# Mutating a nanobody against a YraN family protein

The target is a YraN family protein from Gulosibacter: MNQRIALGRRGEDLALAYLEDANYEILDRNWRCRAGEIDIIARDARYLICVEVRTRSGIGFGDPLESLTTEKLARMRDLALAWRGEHPEFSGLLRLDAIGVLLTRGGEPQLRHIVGIGARN

The starting nanobody, numbered sequentially along its chain: QVKLQESGGGLVQPGESLTLSCAVSVRISDMVQVGWYRQAPGKQREMVASIFSGGLILYLDSVKGRFTVSRDNTKNTVKLQMNSLKPEDTAIYYCNAAEWDEYSDYQYWGQGTQVTVSS

The predicted pose of the binder on its target:
């Protein structure tokens, strides 16, 4: 198995477990359309949440979330709108989140959850 | 407030074509998504075609190759060209648009226009 594919799937599995433990409902995983893929769709009482998962491993890694650009955020927005268009049974406000996962060989994984990408500082 | 008004529905025979038009009361270039949904009796509303501000265009699988969605930012209109119509295309068709603020979206809906394809 390609180690990068296995790494990404493990990071996504950890992100799913984190979200479930934080009482989010998981609605979809690895949803694809012609324009791209959404890693996780979840919801809480108010939001339908499109979650981008970024995973890194090993010694000396930087922040998994450092490469989220304005262009990637606009693409995530369009994909979230597309997902809701294909799932009319769900209602709610859309929100974009990111989860960075740092995997370490001998330690516990480190997760950072950014709620509402593009929120004001 | 934003208003969407559909036109162009009607009764047609299988294999015929219709063009739906939607007049939008504000600049559609300010919308992150515009498009068309439909709802047949006893069924859930479904997305038929959408244009996203990033350039993505999506179609319901059953209408791909038969329907074409377009927008005209100058005239503030969204159109749905429906070719090779089938009885299963019978539904109320709704124009739809979405705005995005910094944190979330807001949707607008037209009142709908009936399309009936006789068997």
């Amino acid at each position: 198995m390609n180690q990068r594919i296995a790494l990404g799937r493990r990071g996504e599995d950890l992100a799913l477990a984190y979200l479930e433990d934080a009482n989010y409902e998981i609605l979809d995983r690895n949803w694809r359309c012609r324009a791209g893929e959404i890693d996780i769709i979840a919801r809480d009482a108010r939001y339908l949440i499109c979650v981008e998962v970024r995973t890194r491993s090993g010694i000396g890694f930087g922040d998994p979330l450092e490469s989220l650009t304005t262009e990637k955020l606009a693409r995530m927005r369009d994909l979230a709108l597309a997902w809701r268009g294909e799932h009319p049974e769900f209602s709610g406000l859309l929100r974009l989140d990111a989860i960075g996962v740092l995997l370490t060989r001998g330690g516990e994984p480190q997760l950072r959850h950014i709620v509402g990408i593009g929120a004001r500082n | 407030q934003v208003k969407l008004q559909e036109s162009g529905g009607g009764l047609v025979q299988p294999g015929e074509s219709l063009t739906l038009s939607c007049a939008v009361s504000v600049r559609i270039s300010d919308m992150v998504q515009v498009g068309w949904y439909r709802q047949a009796p006893g069924k859930q509303r479904e997305m038929v075609a959408s244009i996203f501000s990033g350039g993505l265009i999506l179609y319901l699988d059953s209408v791909k190759g038969r329907f074409t969605v377009s927008r005209d930012n100058t005239k503030n209109t969204v159109k749905l060209q429906m070719n090779s119509l089938k009885p299963e295309d019978t539904a109320i068709y709704y124009c739809n648009a979405a705005e995005w603020d910094e944190y979330s979206d807001y949707q607008y809906w037209g009142q709908g226009t009936q399309v009936t394809v006789s068997s």

All structures here are models, and computation, not experiment, decides whether a mutation strengthens binding, weakens it or leaves it alone.

1. The starting nanobody is the first template, the design to beat. What happens when its CDR3 takes two mutations, Glu102 to Asp and Ser104 to Glu? The variant ranks lower. Glu102 forms a salt bridge with the target's Arg120, whereas the shorter Asp only grazes that region. Glu104 trades serine's hydrogen bond to the backbone of target Leu94 for one to target Tyr47. Either loss could be responsible.

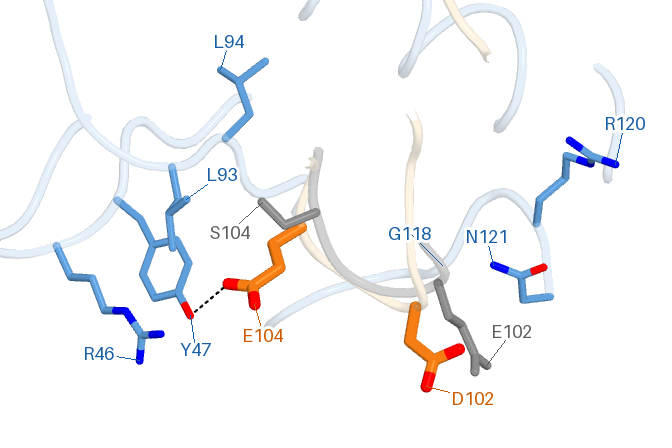
Glu102 to Asp and Ser104 to Glu near target Tyr47, Leu94 and Arg120, with old side chains gray, new ones orange and target residues blue. The close-ups each come from a single predicted structure, whose polar contacts are dashed; only those that persist from model to model count as bonds in the text.

2. How does Glu102 to Trp fare alone? It is predicted to be damaging, and the variant cannot be placed reliably on the target. A bulky, neutral indole cannot replace the salt bridge to target Arg120, although charge and size may both matter.

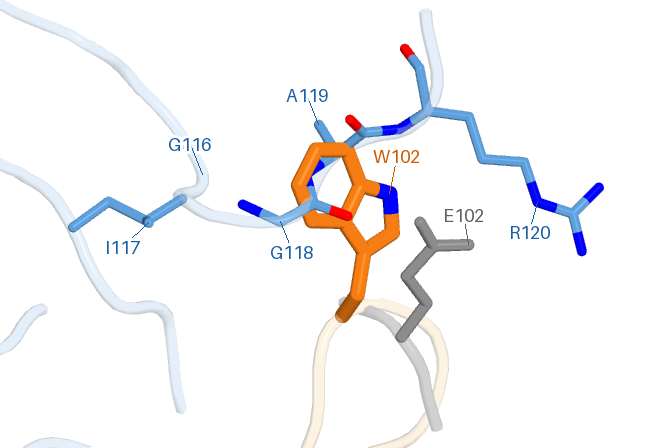
Glu102 to Trp, laid onto the template's pose beside target Gly116 through Arg120.

3. What follows from Ser53 to Glu in CDR2 together with Trp100 to Gln in CDR3? The pair ranks far lower, with no dependable binding pose. In the template, Ser53 hydrogen-bonds to target Arg77, and Trp100 lies against target Arg77, Leu81, Leu94 and Leu96. A polar Gln probably covers those leucines poorly, but Glu53 may share the blame.

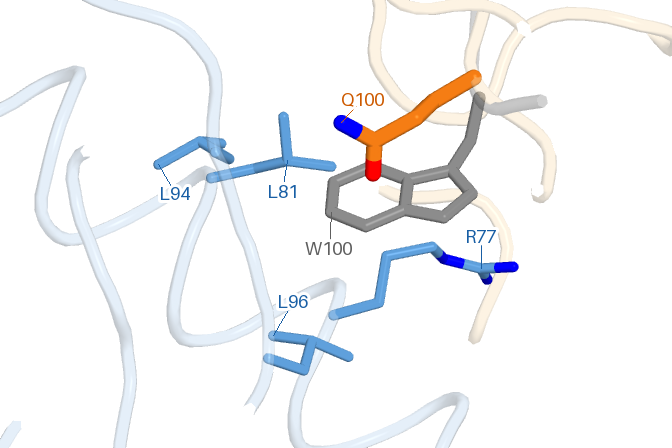
Trp100 to Gln, laid onto the template's pose among target Arg77, Leu81, Leu94 and Leu96.

4. Does Asp101 to Ser, in CDR3, make a difference? It is predicted to be advantageous, and this variant becomes the template. Neither residue touches the target consistently. Elsewhere, the nanobody's Lys64 leaves the like-charged target Arg34, while Glu102 loses its salt bridge to target Arg120. The contacts do not clearly explain the gain; removing a charge from an acidic loop may let it settle differently.

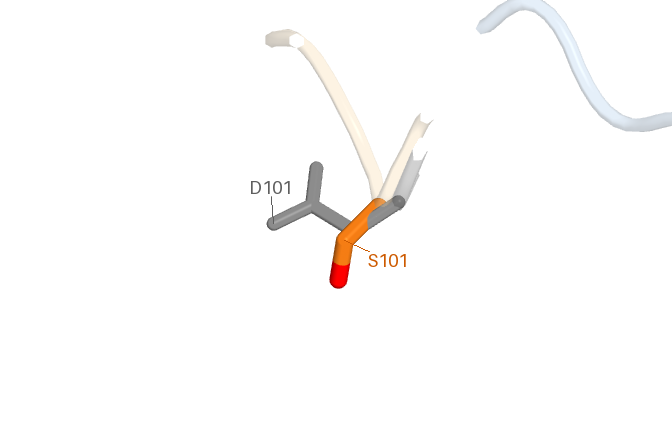
Asp101 to Ser, with no target residue close enough to be drawn.

5. Suppose CDR3 loses two hydroxyls, through Tyr103 to Phe and Ser104 to Ala? The result ranks below the template. Phe103 keeps the contact with target Gly116 and adds target Arg95. Ala104, however, only brushes target Tyr47 and Leu94, and cannot make serine's side-chain hydrogen bond to the Leu94 backbone. That may be the cost in this pose, though neither mutation is isolated.

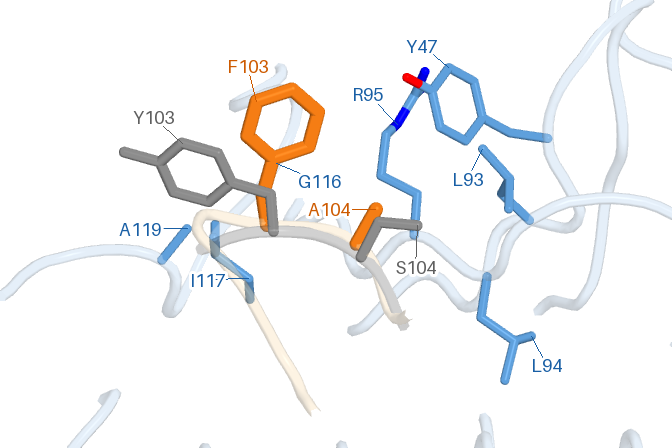
Tyr103 to Phe and Ser104 to Ala near target Tyr47, Leu94, Arg95 and Gly116.

6. What about Leu58 to Lys in CDR2 with Glu99 to Tyr in CDR3? This variant ranks higher and takes over as the template. Leu58 rests on target Ala82, while the longer, positive Lys reaches target Glu86 and forms a salt bridge. Position 99 has no lasting contact before or after. The nanobody's Gln33 also meets target Leu81, Glu102 gains a backbone hydrogen bond with target Ala119, and Val32 leaves target Arg77. The salt bridge is a plausible cause, but Tyr99 may contribute indirectly.

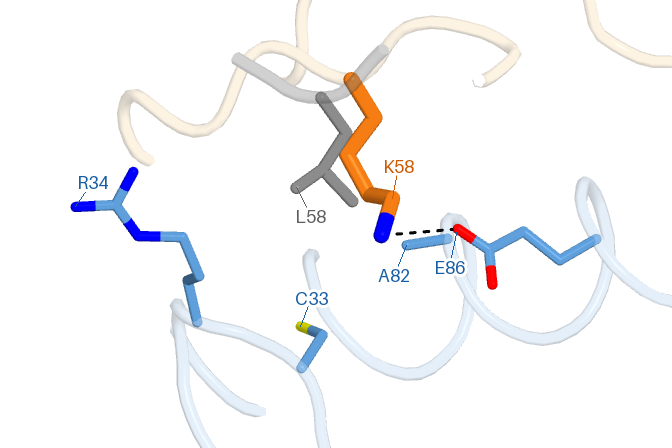
Leu58 to Lys near target Cys33, Arg34, Ala82 and Glu86.

7. How does the template respond to Leu56 to Tyr in CDR2 plus Tyr103 to Leu? The combination is predicted to be damaging. Leu56 touches target Ala35 and Asp78 and makes a backbone hydrogen bond to the latter; Tyr56 lies against target Cys33 and Ala35 and loses Asp78. Leu103 keeps target Gly116 but exchanges target Ala119 for Arg95. The ring at 56 may pull CDR2 away from a useful anchor.

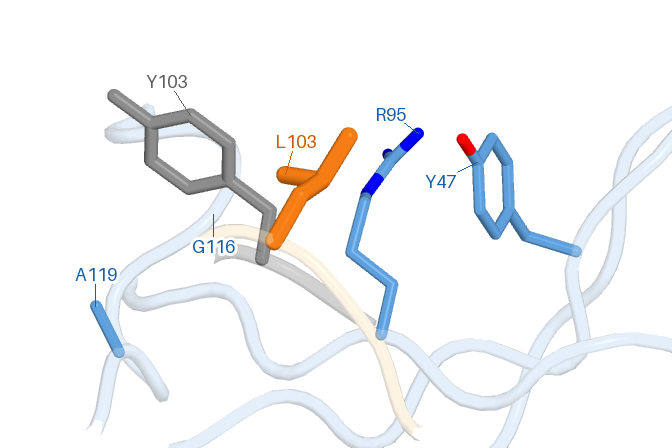
Tyr103 to Leu near target Tyr47, Arg95, Gly116 and Ala119.

8. What does Glu102 to Trp do on the current template? It ranks far lower, and the modelled pose is uncertain. Here Glu102 holds target Ala119 through a backbone-to-backbone hydrogen bond, which Trp could make in principle. A lost salt bridge therefore cannot be the whole explanation at this position, and the indole may simply be hard to accommodate.

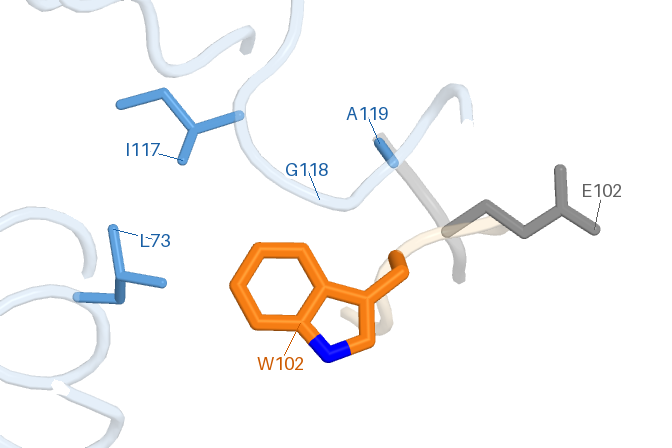
Glu102 to Trp near target Leu73, Ile117, Gly118 and Ala119.

9. And Glu102 to Leu, paired with Gln107 to Asn in the same loop? The prediction is severe damage, with no trustworthy placement of the nanobody. Leu removes the charge from the residue bonded to target Ala119, and Asn shortens a side chain that leans on target Arg84. Their effects cannot be separated.

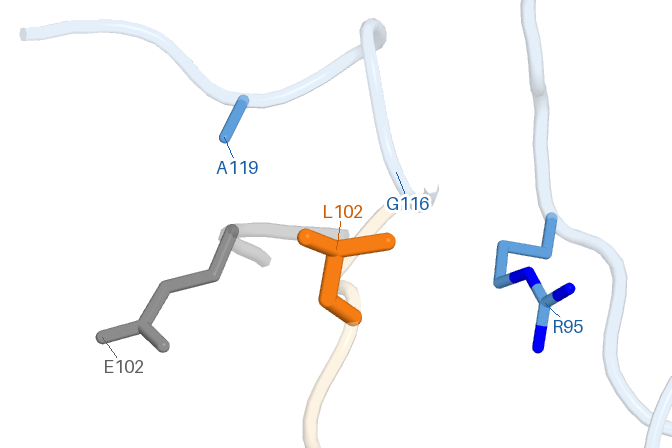
Glu102 to Leu, laid onto the template's pose near target Arg95, Gly116 and Ala119.

10. Where does Val32 to Asp in CDR1, combined with Ser104 to Val, land? It ranks far below the template. Asp32 gives up valine's contact with target Leu81 for a salt bridge to target Arg120. Val104 sits against target Tyr47 and Leu93 without serine's hydrogen bond to the Leu94 backbone. Even with a new hydrogen bond from the nanobody's Ser53 to target Asp78, the gains apparently fail to cover the losses.

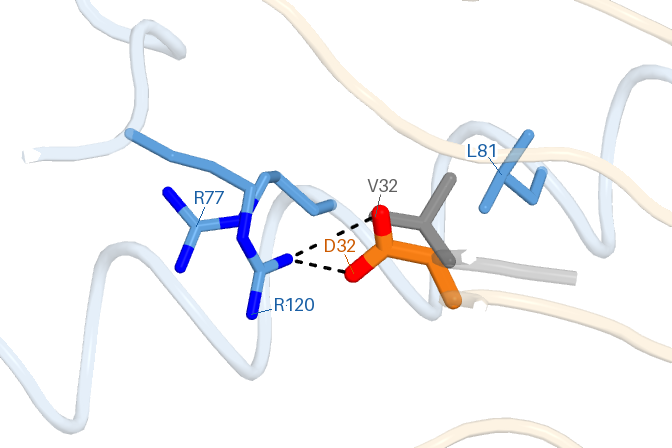
Val32 to Asp near target Arg77, Leu81 and Arg120.

11. What is the effect of Phe52 to Tyr in CDR2 alongside Glu102 to Leu? Predicted binding suffers heavily, and no convincing pose emerges. Phe52 lies along a target helix at Asp78, Leu81 and Ala82, where an added hydroxyl might be crowded or buried without a partner. Yet Leu102 also appears in variant 9, so the tyrosine cannot be singled out.

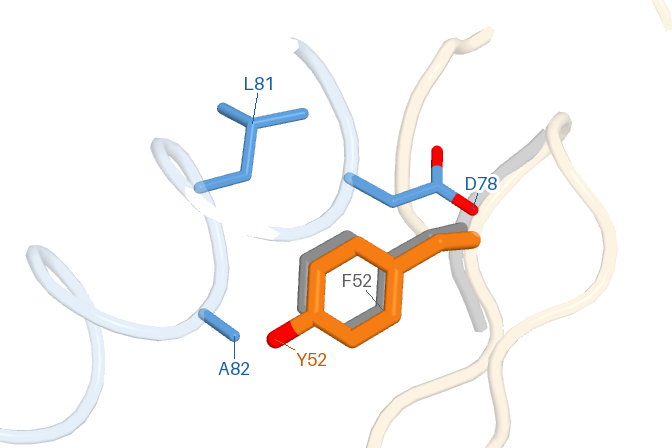
Phe52 to Tyr beside target Asp78, Leu81 and Ala82.

12. How does CDR3 take Tyr103 to Pro? The mutation is predicted to be tolerated, ranking about level with the template, which stays. Pro meets target Tyr47 and Arg95 in place of Gly116 and Ala119. The nanobody's Glu102 and Asp105 lose their hydrogen bonds to target Ala119 and Leu94, respectively, while Val32 and Ser53 regain target Arg77. These shifts seem to cancel, so an aromatic ring at 103 appears dispensable.

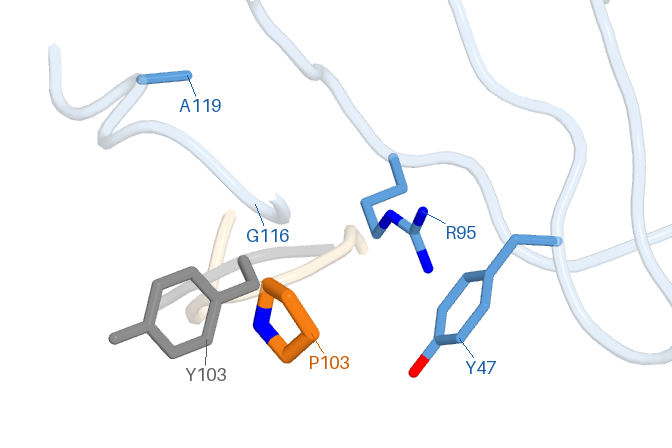
Tyr103 to Pro near target Tyr47, Arg95, Gly116 and Ala119.

13. What comes of enlarging a CDR3 residue, Ala98 to Leu? The rank is essentially unchanged, and the mutation is not kept. Leu presses against target Leu81, which Ala scarcely reaches, but the pose moves. The nanobody's Ser53 gains hydrogen bonds to target Ala74 and Asp78, while Phe52 loses target Ala82 and framework Met47 loses target Gly85. Filling one gap apparently opens others.

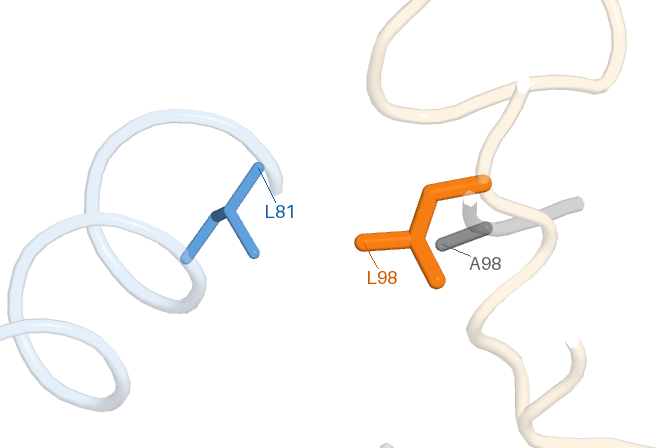
Ala98 to Leu beside target Leu81.

14. What if Lys58 to Asn is the only mutation? The variant ranks much lower and has no reliable pose. Asn is short and neutral, so it cannot reproduce the salt bridge to target Glu86. This supports the inference that Lys58 contributes to the gain in variant 6.

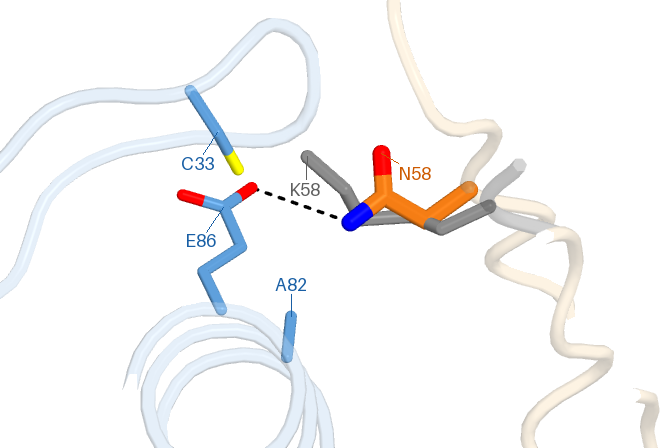
Lys58 to Asn near target Cys33, Ala82 and Glu86.

15. How does the conservative mutation Val32 to Leu compare? It is predicted to be strongly damaging, leaving the nanobody's placement in doubt. Val32 touches target Leu81, and Leu is just as suited to a hydrophobic neighbor. Its greater length may be the problem, though without a pose that remains a guess.

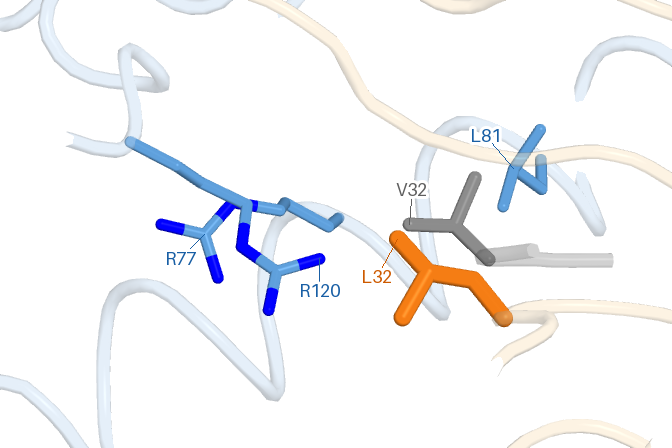
Val32 to Leu near target Arg77, Leu81 and Arg120.

16. What happens when CDR3 keeps its charge through Asp105 to Glu? The rank drops steeply, and the complex cannot be modelled with confidence. Asp105 forms a salt bridge with target Arg84 while touching target Leu94 and hydrogen-bonding to its backbone. An extra methylene probably carries the carboxylate beyond the spot where it can serve both partners.

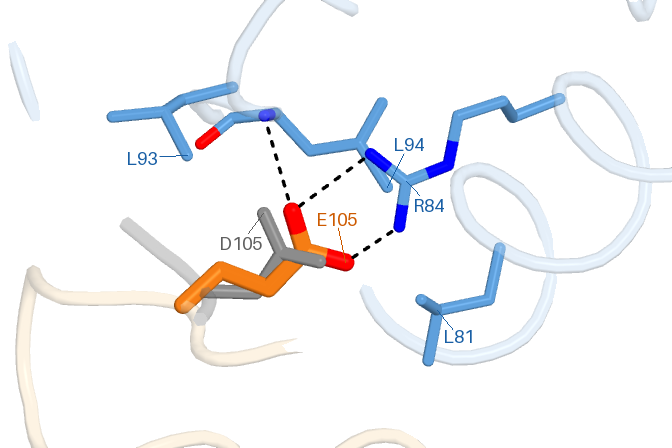
Asp105 to Glu near target Leu81, Arg84, Leu93 and Leu94.

17. How do Leu56 to Phe and Ser104 to Asp fare together? They rank far lower. Like Tyr before it, Phe56 settles against target Cys33 and Ala35 and loses Asp78. Asp104 makes no consistent contact, so the hydrogen bond to target Leu94 goes. The neighboring Glu102 loses its bond to target Ala119, and Tyr103 leaves target Gly116. Both loops appear to loosen.

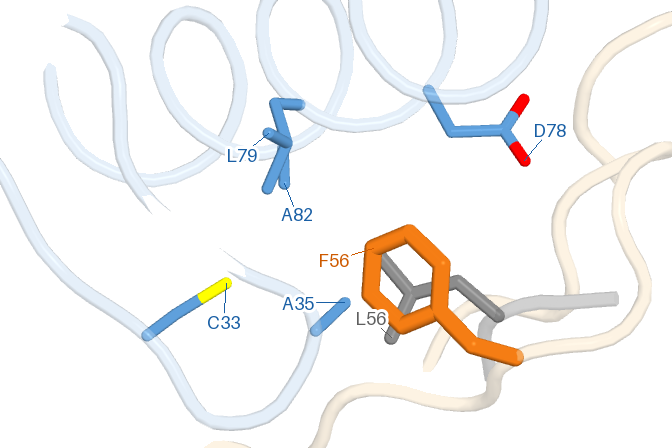
Leu56 to Phe near target Cys33, Ala35, Asp78 and Ala82.

18. What results from Val32 to Asp with Ser104 to Glu? The pair is predicted to be advantageous and becomes the template. Asp32 forms a salt bridge with target Arg120 and this time keeps target Leu81. Glu104 gives up the bond to target Leu94 and only skims Leu93. The pose shifts: the nanobody's Tyr99 reaches target Arg120, and Trp100 leaves target Leu96, meets Leu48 and makes a backbone hydrogen bond to Arg77. Each mutation has appeared in a lower-ranking pair, so the gain probably depends on context and on this reseating of CDR3.

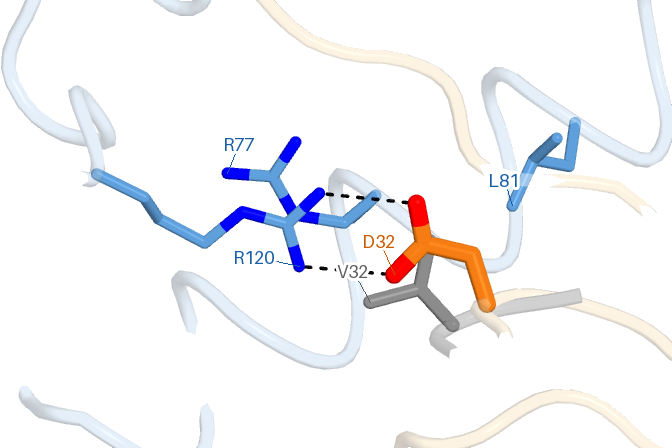
Val32 to Asp beside target Arg77, Leu81 and Arg120.

19. What do Trp100 to Thr and Glu102 to Leu do to this template? The variant ranks lower and is set aside. Trp100 nestles among target Leu48, Ala80, Leu81, Arg84, Phe90, Leu93 and Leu94. Thr hydrogen-bonds to target Arg77 and Arg84, but of that pocket's hydrophobic lining it touches only Leu94. Leu102 retains glutamate's contacts with target Tyr47, Arg95 and Ala119, yet both it and Ser101 lose backbone bonds to target Leu94. The emptied pocket is a likely cause, although every variant with Leu102 has ranked lower.

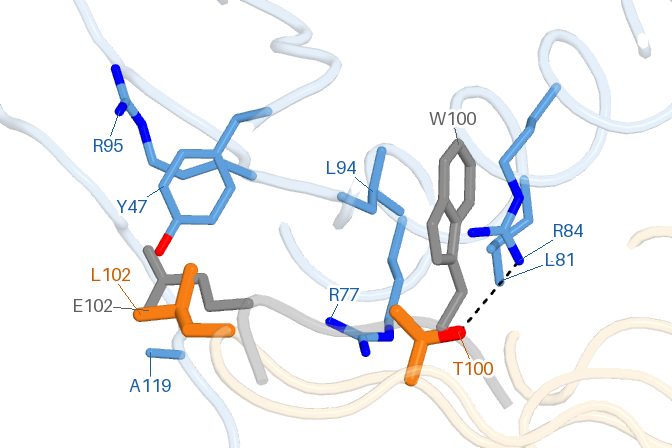
Trp100 to Thr and Glu102 to Leu near target Tyr47, Arg77, Leu81, Arg84, Leu94 and Arg95.

Variant 18 is the best design overall, ranking far above the start with a confidently predicted interface. It carries Val32 to Asp, Leu58 to Lys, Glu99 to Tyr, Asp101 to Ser and Ser104 to Glu.

Its sequence is: QVKLQESGGGLVQPGESLTLSCAVSVRISDMDQVGWYRQAPGKQREMVASIFSGGLIKYLDSVKGRFTVSRDNTKNTVKLQMNSLKPEDTAIYYCNAAYWSEYEDYQYWGQGTQVTVSS

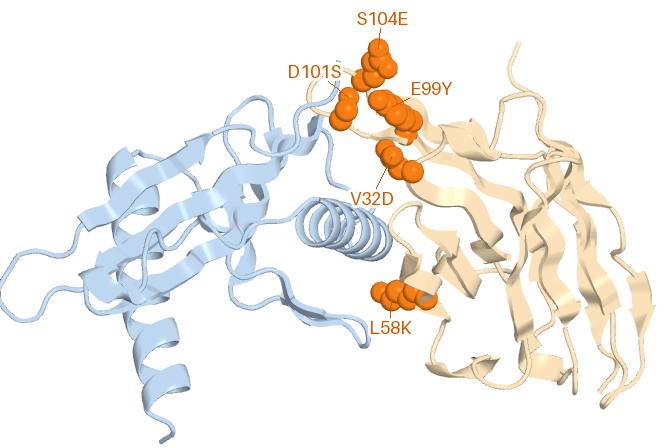
The final complex, with the target pale blue, the nanobody pale orange and side chains that differ from the start as orange spheres.

The predictions favor a hydrophobic center ringed by matched charges. At the center, the nanobody's Trp100 fills the pocket around target Leu81 and Leu94, while Phe52 and Leu56 lie against the helix bearing target Asp78, which also takes hydrogen bonds from the CDR2 backbone. Ser101 and Glu102 pair their backbones with target Leu94.

Around this center, the models favor a long positive side chain at 58 for target Glu86 and a short acid at 105 for target Arg84, with Gln107 alongside. Target Arg120 is met by Tyr99 and Asp32, though Asp32 comes out ahead only in company with Glu104. Positions 98 and 103 allow some variation.

The predictions disfavor Leu at 32, Asn at 58, Glu at 105 and Trp at 102, each tested alone. On the weaker evidence of paired mutations, they also argue against aromatic rings at 56, smaller polar residues at 100, and Leu at 102. Chemical similarity is a poor guide on this surface, where a single extra carbon can cost the modelled pose.